# Reshaping the interface of a minibinder for fungal cofilin

The target was fungal cofilin, a small protein that binds and severs actin filaments. The site was a largely helical surface, together with the neighbouring N-terminus.

Target sequence: MSFSGVKVAPECLEAFQELKLGKNLRYIVFKMNDAKTEIVVDKKSTEKDYDTFLGELPEQDCRYAVYDFEYNLGEGLRNKIVFISWSPDVSPIKSKMVYSSSKDTLRRAFTGITTDIQGTDFSEVSHETVLEKVTRK

The starting design, a helical minibinder of 68 residues: SEDEREFREMADIVAGKIAGNEITLDVVVAIIRFARREYRRFRSRRIRAILRGLIAALEREERRLRAQ

Computed backbone of the complex, before any changes:
């Protein structure tokens, strides 16, 4: 297994541009293929319920995600695109290492992301936690 | 243990990548972070020794790459 040289499938950037420019997608979940040689799209969704998004994250394996995070602090609706690296501690050791070492390859392809989140359990990616991070100066 | 075997296999793969000059600075830093997190999770003397050796090798490689 190689953990350097992991490729980003063209569909990943295409999906990200659709989310960023088209305003229809709310989130995208990415995963490694079975061979752990390429990052591919796992799911694209227009679902606005944040808990539905959290349900996409496996409890015992890793994912990456982008979420068009919508919030209102009393001055109207705001949106910020968040990048999430999901890596539960109980995930397979090889999976955790490959996702950790490939994160920057994927992340650099995505312009316009203002907030990066590392999640090892659901409390670290909860709506409250993400809201705090997107509103922190 | 199976975890010990997996960490040793990973350490061997990383050593090969270092020796072959097949690893970038970003990947070196990411693996150090991963290894430090795993070090805090495991209490096994053998696993922790593997992780210490891996981190030391990667820190040497980090210094080499930053000096270029």
């Amino acid at each position: 297994m190689s953990f350097s040289g992991v490729k980003v499938a063209p569909e990943c950037l295409e999906a990200f541009q659709e989310l960023k420019l088209g305003k229809n997608l709310r989130y995208i979940v990415f995963k490694m293929n079975d061979a752990k040689t390429e990052i591919v799209v796992d799911k694209k969704s227009t679902e606005k319920d944040y808990d539905t998004f959290l349900g996409e994250l496996p409890e015992q394996d890793c994912r990456y995600a982008v979420y068009d995070f919508e919030y209102n602090l009393g001055e109207g609706l705001r949106n910020k695109i968040v990048f999430i690296s999901w890596s539960p501690d109980v995930s397979p050791i090889k999976s955790k290492m490959v996702y950790s070492s490939s994160k920057d390859t994927l992340r650099r392809a995505f312009t316009g992301i203002t907030t990066d989140i590392q999640g090892t359990d659901f409390s670290e990616v909860s709506h409250e936690t993400v809201l705090e991070k997107v509103t922190r100066k | 243990s199976e975890d010990e075997r997996e960490f040793r296999e990973m350490a061997d793969i990383v050593a090969g990548k270092i020796a072959g000059n097949e690893i970038t600075l970003d990947v070196v830093v990411a693996i150090i972070r991963f290894a430090r997190r795993e070090y805090r999770r495991f209490r096994s003397r053998r696993i922790r020794a593997i992780l210490r050796g891996l981190i030391a090798a990667l820190e040497r490689e980090e210094r080499r790459l930053r000096a270029q």

At this site, cofilin offered the nonpolar side chains of F3, I93 and M97 beside two small serines, S100 and S101. Its charged residues included D89, K94, K96, D104 and R108. The binder faced them with its first two helices and the connecting loop.

All structures and outcomes described here were computational predictions, judged at the binding interface, and none was measured. Each round made replacements in the best design so far, called the reference, and compared the variant with it. Below, residues belong to the binder unless marked as cofilin's or the target's.

## Round 1: E6D, E22D and F34Y

In helix 1, E6 grazed cofilin's I93, while the backbone of loop residue E22 hydrogen-bonded to target S4. F34, in helix 2, lay against target K96 and M97.

The variant came out ahead in the prediction and became the reference. D6 settled against target I93 and Y34 added a contact with target S100, although D22 lost the backbone bond. Tyrosine may have suited this boundary between nonpolar and polar surface, but no single replacement could be credited.

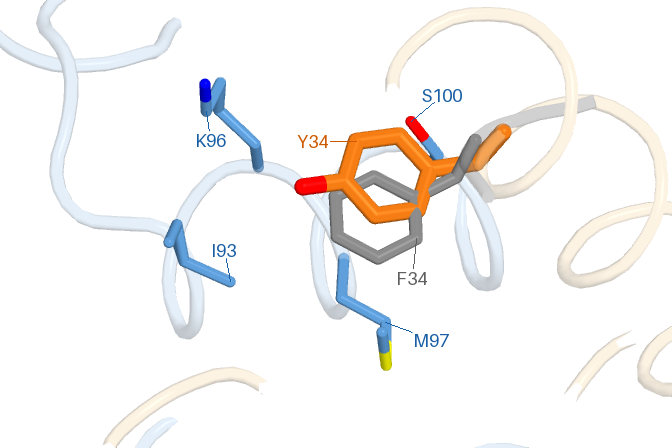
F34Y beside cofilin's I93, K96, M97 and S100, with the old side chain in gray, the new one in orange and target residues in blue. The close-ups each come from a single predicted structure, whose polar contacts are dashed; the text goes by what most predictions agree on, which may be fewer bonds.

## Round 2: E9P, I23L and Y34F

E9 in helix 1 formed a salt bridge with cofilin's K94, loop residue I23 had no lasting target contact, and Y34 touched target K96, M97 and S100.

The prediction put this variant far behind, with no reliable placement on cofilin. Proline was a plausible cause, since it removes the charge and disrupts helical hydrogen bonding, but it was not tested alone.

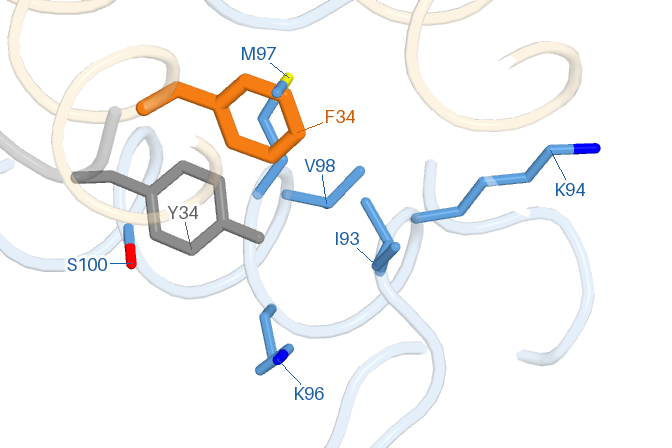
Y34F near cofilin's K96, M97 and S100, with the variant overlaid on the reference pose.

## Round 3: I13E, I31A and Y34F

I13 in helix 1 rested on cofilin's M1 and F3, and I31 in helix 2 on its F3 and S101. Y34 met target K96, M97 and S100.

Together, these replacements were expected to hurt badly. E13 kept target F3 and gained a salt bridge with target K94, A31 touched only target M97, and F34 lost target S100. The new charge pair probably could not repay the loss of nonpolar bulk around cofilin's F3.

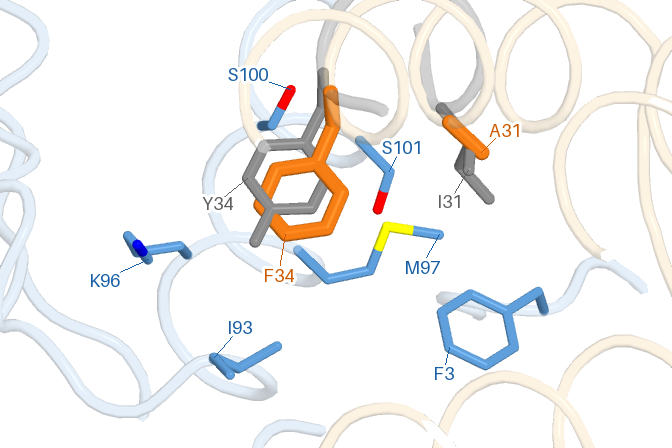
Y34F and I31A with cofilin's F3, K96, M97, S100 and S101.

## Round 4: D6T, R37E and E38D

D6 lay against cofilin's I93. In helix 2, R37 brushed target S87 and Q118, and E38 formed a salt bridge with target K96.

The variant fell far behind in the prediction and could not be docked with confidence. Possibly E37 was repelled by cofilin's D89, or the shorter D38 struggled to reach the lysine.

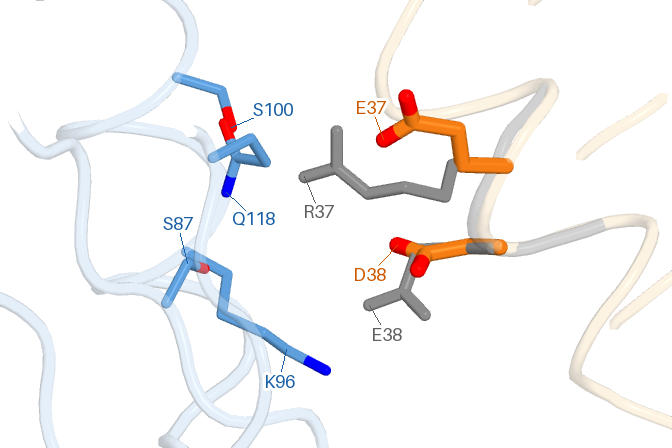
R37E and E38D, overlaid on the reference pose, near cofilin's S87, K96, S100 and Q118.

## Round 5: M10F and E38D

M10 in helix 1 nestled among cofilin's M1, K94 and M97, while E38 paired with target K96.

This pair was also expected to hurt greatly, and no dependable binding arrangement emerged. A rigid ring may have fitted poorly where flexible methionine had sat. However, E38D appeared in both this round and the preceding one, so it was equally suspect.

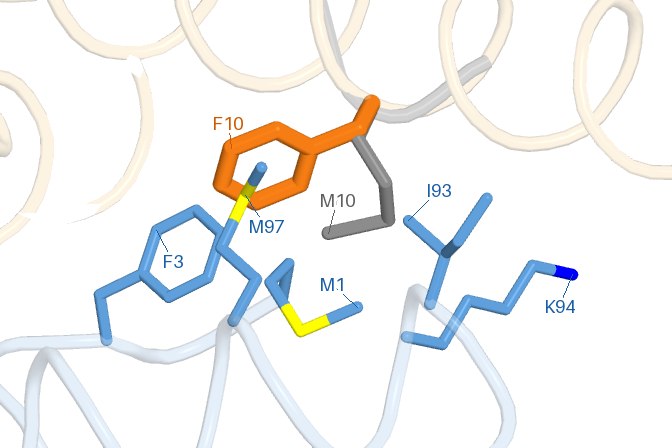
M10F among cofilin's M1, F3, K94 and M97, with the variant placed in the reference pose.

## Round 6: M10Y, K17R and L54I

M10 touched cofilin's M1, K94 and M97. K17, further along helix 1, had no consistent partner, and L54 in helix 3 only skimmed target M97.

The variant came out far behind in the prediction. The binder shifted, leaving Y10 against target F3 and M97, R17 just reaching target S4, and I54 without a steady contact. V14 and I31 both lost cofilin's F3, suggesting again that a ring at position 10 disturbed the fit.

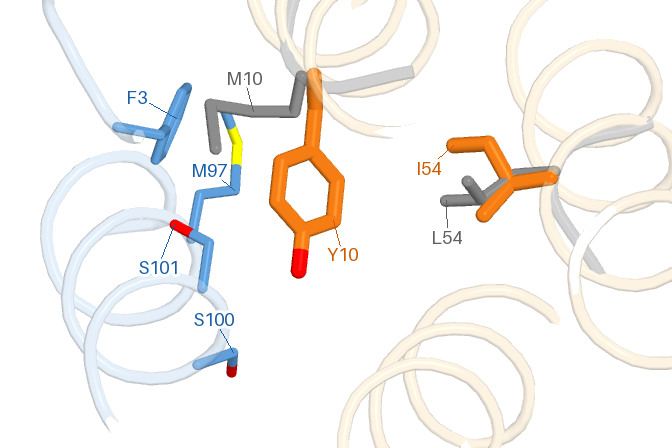
M10Y and L54I near cofilin's F3, M97, S100 and S101, with the old binder overlaid on the new pose.

## Round 7: E9D, V14I and R37S

E9 paired with cofilin's K94, V14 in helix 1 leaned on its F3, and R37 lightly touched its S87 and Q118.

The prediction placed the variant behind, so the round 1 design remained the reference. Neither D9 nor S37 held a target contact, and I14 met target M97 instead of F3. The shortened polar side chains probably lacked reach, though the altered packing may also have contributed.

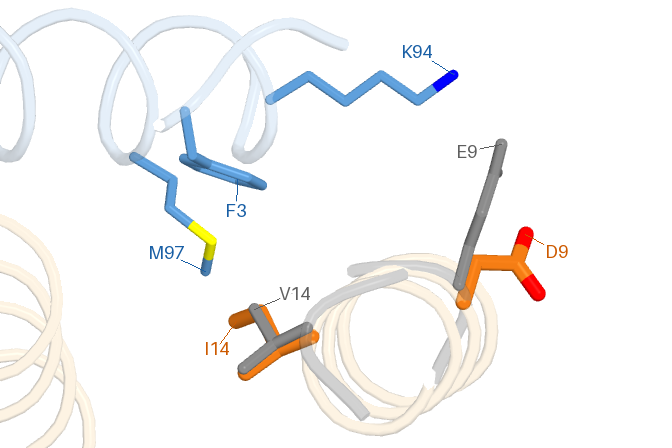
V14I and E9D with cofilin's F3, K94 and M97.

## Round 8: A30G

A30, in helix 2, made only glancing contact with cofilin's S100 and S101.

Removing its methyl group was expected to help greatly, and the variant became the reference. The G30 backbone hydrogen-bonded to target S100. Elsewhere, I23 met target F3, T24 formed a backbone hydrogen bond with that residue, and V27 reached target S101, although I31 lost that serine and R41 lost a hydrogen bond to target D89. Glycine usually destabilizes a helix, but here it probably allowed a closer approach.

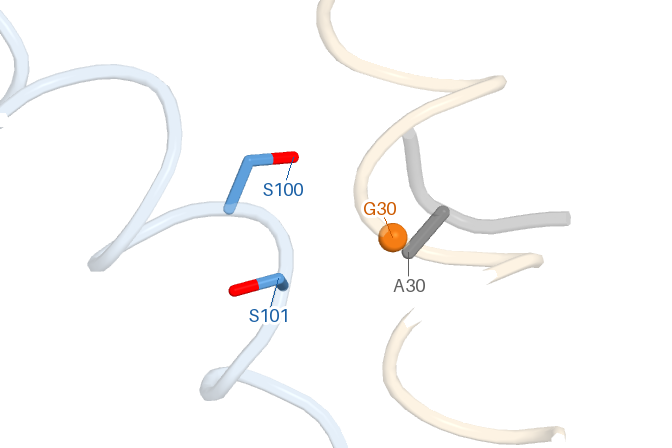
A30G opposite cofilin's S100 and S101.

## Round 9: D26K and G30Y

D26 in helix 2 formed a salt bridge with cofilin's R108, close to the like charge of its D104. The G30 backbone bonded to target S100.

Predicted to be far behind, this variant had no trustworthy placement. Tyrosine may have been too large for the space opposite the serines, and lysine may have been repelled by target R108.

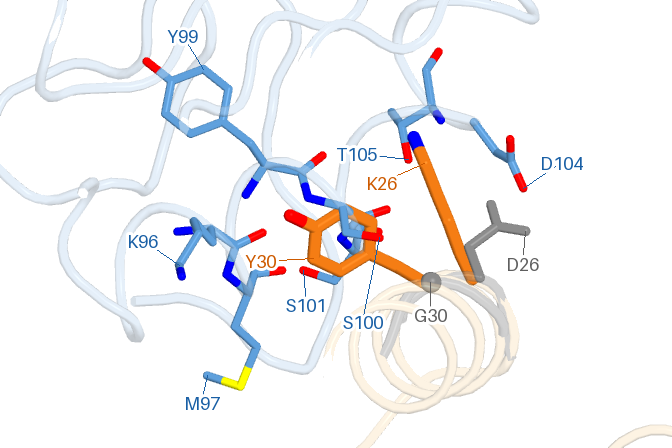
D26K and G30Y, overlaid on the reference pose, near cofilin's S100, S101, D104 and T105.

## Round 10: K17M and V27N

K17 now lay against cofilin's F3, and V27 in helix 2 touched its F3 and S101.

The pair came out ahead in the prediction, and both were carried into the new reference. M17 stretched across target S2, F3 and S4, while N27 touched target S4 and hydrogen-bonded to the backbone of target S101. In the loop, D22 gained bonds to cofilin's S2 and S4 as I23 and T24 lost their hold. The gain may have come from better matching this mixture of polar and nonpolar groups.

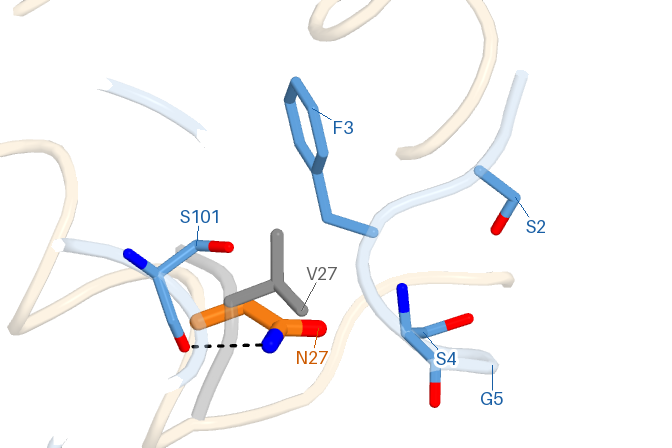
V27N among cofilin's S2, F3, S4 and S101.

## Round 11: M10I

In the new reference, M10 contacted cofilin's F3, K94 and M97.

Isoleucine was expected to hurt. I10 kept target K94 and M97 but exchanged F3 for I93, and added hydrogen bonds from G30 and Y34 did not compensate. Methionine's longer, unbranched chain probably reached cofilin's F3 more easily.

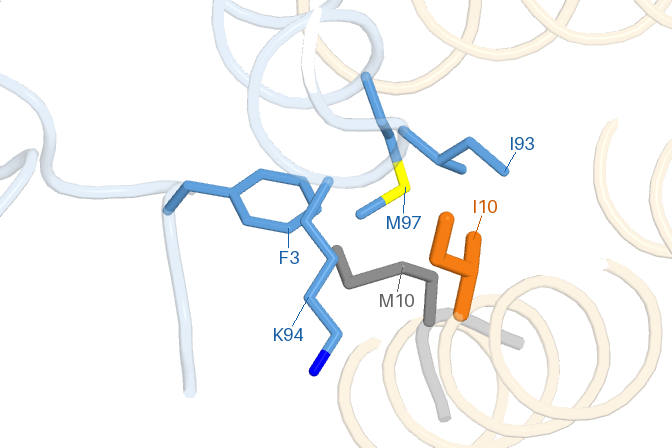
M10I with cofilin's F3, I93, K94 and M97.

## Round 12: N27V

N27 touched cofilin's S4 and bonded to the backbone of its S101.

Restoring valine left the design behind in the prediction. V27 lay against target F3 and S101, but its side chain could not hydrogen-bond, and M17 and D22 both lost contacts with target S2. This single reversal showed that asparagine contributed, probably through its bond and its influence on the nearby loop.

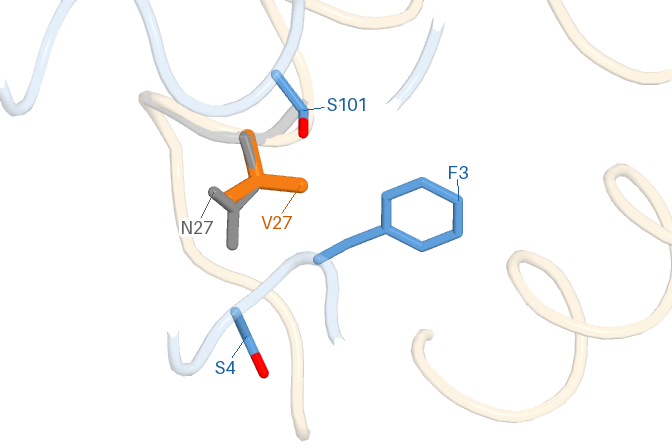
N27V beside cofilin's F3, S4 and S101.

## Round 13: D22E

From the loop, D22 hydrogen-bonded to cofilin's S2 and S4, and its backbone also bonded to the latter.

The added methylene group was expected to hurt severely. E22 kept the bond to target S2 and the backbone bond, but lost the side-chain bond to target S4. N27 also slipped off that serine, and D26 off target D104. With charge unchanged, the likely cause was a side chain too long for the local geometry.

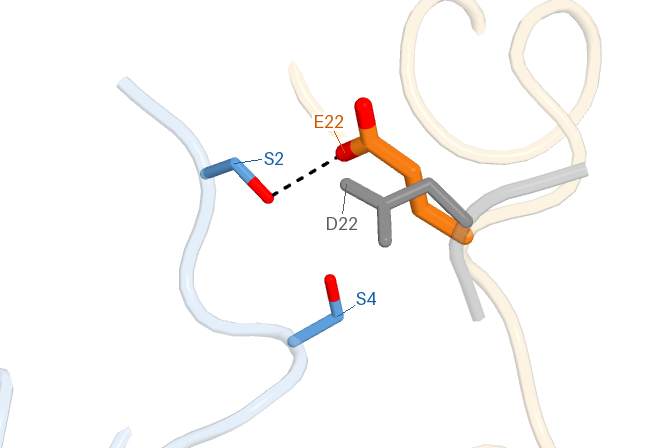
D22E next to cofilin's S2 and S4.

## Round 14: I23M

Loop residue I23 only brushed cofilin's S4.

Methionine came out behind in the prediction. Its own contact was just as faint, but the D22 side chain lost its bonds to target S2 and S4, and D3 in helix 1 left target I93. Isoleucine may therefore have acted indirectly, by shaping the loop.

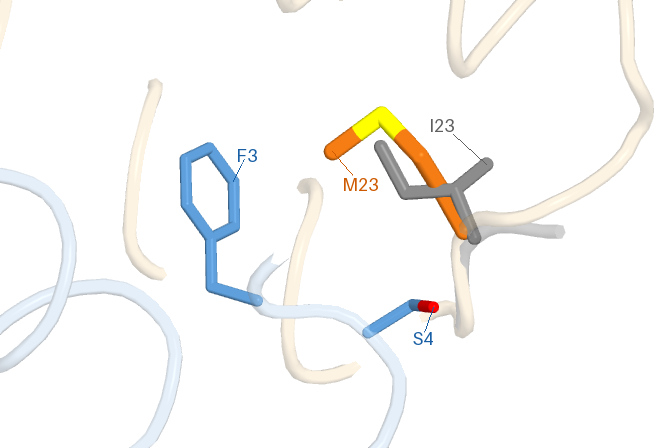
I23M near cofilin's F3 and S4.

## Round 15: M10I, M17K and I31L

All three original residues touched cofilin's F3. M10 also met target K94 and M97, M17 met target S2 and S4, and I31 met target M97 and S101.

The combination was expected to hurt. I10 again traded target F3 for I93, K17 retained only target F3, and L31 kept its predecessor's partners. D22 lost its bond to target S2, so a looser fit around cofilin's N-terminus was a plausible cause.

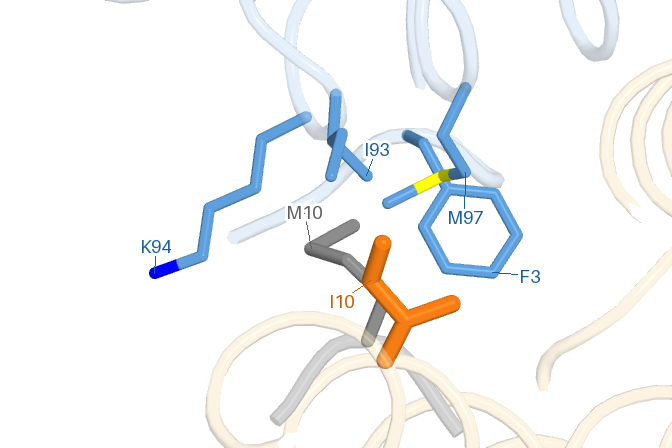
M10I, from the triple replacement, among cofilin's F3, I93, K94 and M97.

## Round 16: M10I and I31L

M10 and I31 shared cofilin's F3 and M97 as partners. This time M17 was left in place.

The prediction put the variant far behind. Neither I10 nor L31 packed against target F3, and D22 lost its side-chain bonds to target S2 and S4. Comparison with round 11 suggested that leucine added to the cost of M10I. The contacts did not explain why L31 had kept target F3 when K17 was present.

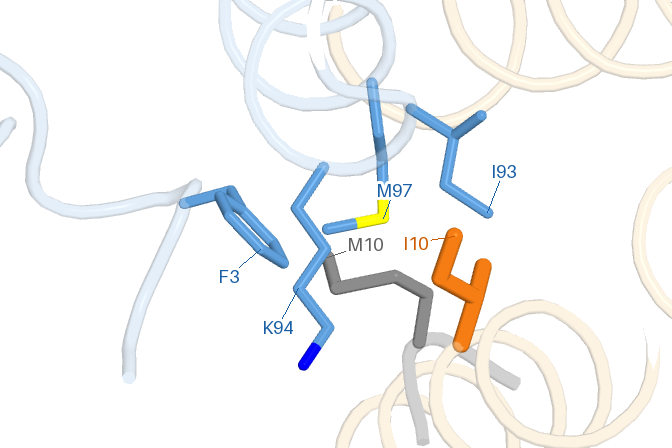
M10I, from the double replacement, beside cofilin's F3, I93, K94 and M97.

## The design carrying E6D, K17M, E22D, V27N, A30G and F34Y

The round 10 reference was the best overall. It came out far ahead of the start in the prediction, with a confidently modelled interface.

Final sequence: SEDERDFREMADIVAGMIAGNDITLDNVVGIIRYARREYRRFRSRRIRAILRGLIAALEREERRLRAQ

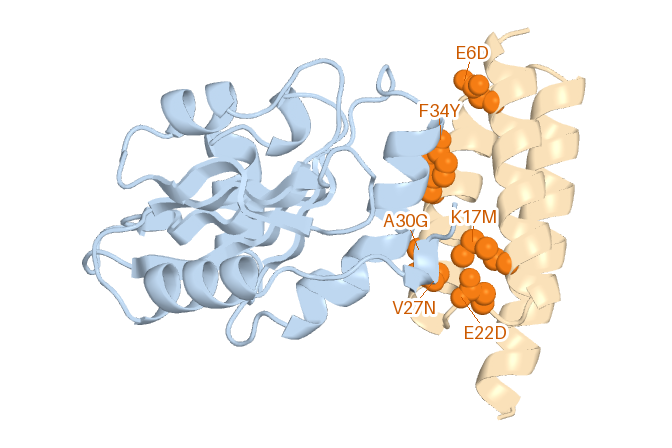
The final complex, with cofilin in pale blue, the binder in pale orange and side chains that differ from the start as orange spheres.

## What cofilin wants from a binder

The predictions favored nonpolar side chains around cofilin's F3 and M97, especially flexible methionine at position 10 and isoleucine at 31. They also favored precisely sized polar groups: aspartate at 22 for target S2 and S4, apparently supported by isoleucine at 23, and asparagine at 27 for the backbone of target S101. Opposite cofilin's S100 and S101, position 30 did best as glycine.

Other features of the best model were never tested singly. M17 covered cofilin's N-terminal segment, D3, D6 and F7 lay against its I93, and Y34 spanned its K96, M97 and S100. Salt bridges joined D26, R33, E38 and R41 to target R108, D104, K96 and D89, respectively.

The predictions disfavored isoleucine at 10, glutamate at 22, methionine at 23 and valine at 27. With less certainty, because these came in combinations, they argued against rings at 10 or 30, proline at 9, alanine or leucine at 31, and shortened or reversed charged side chains at 9, 26, 37 and 38.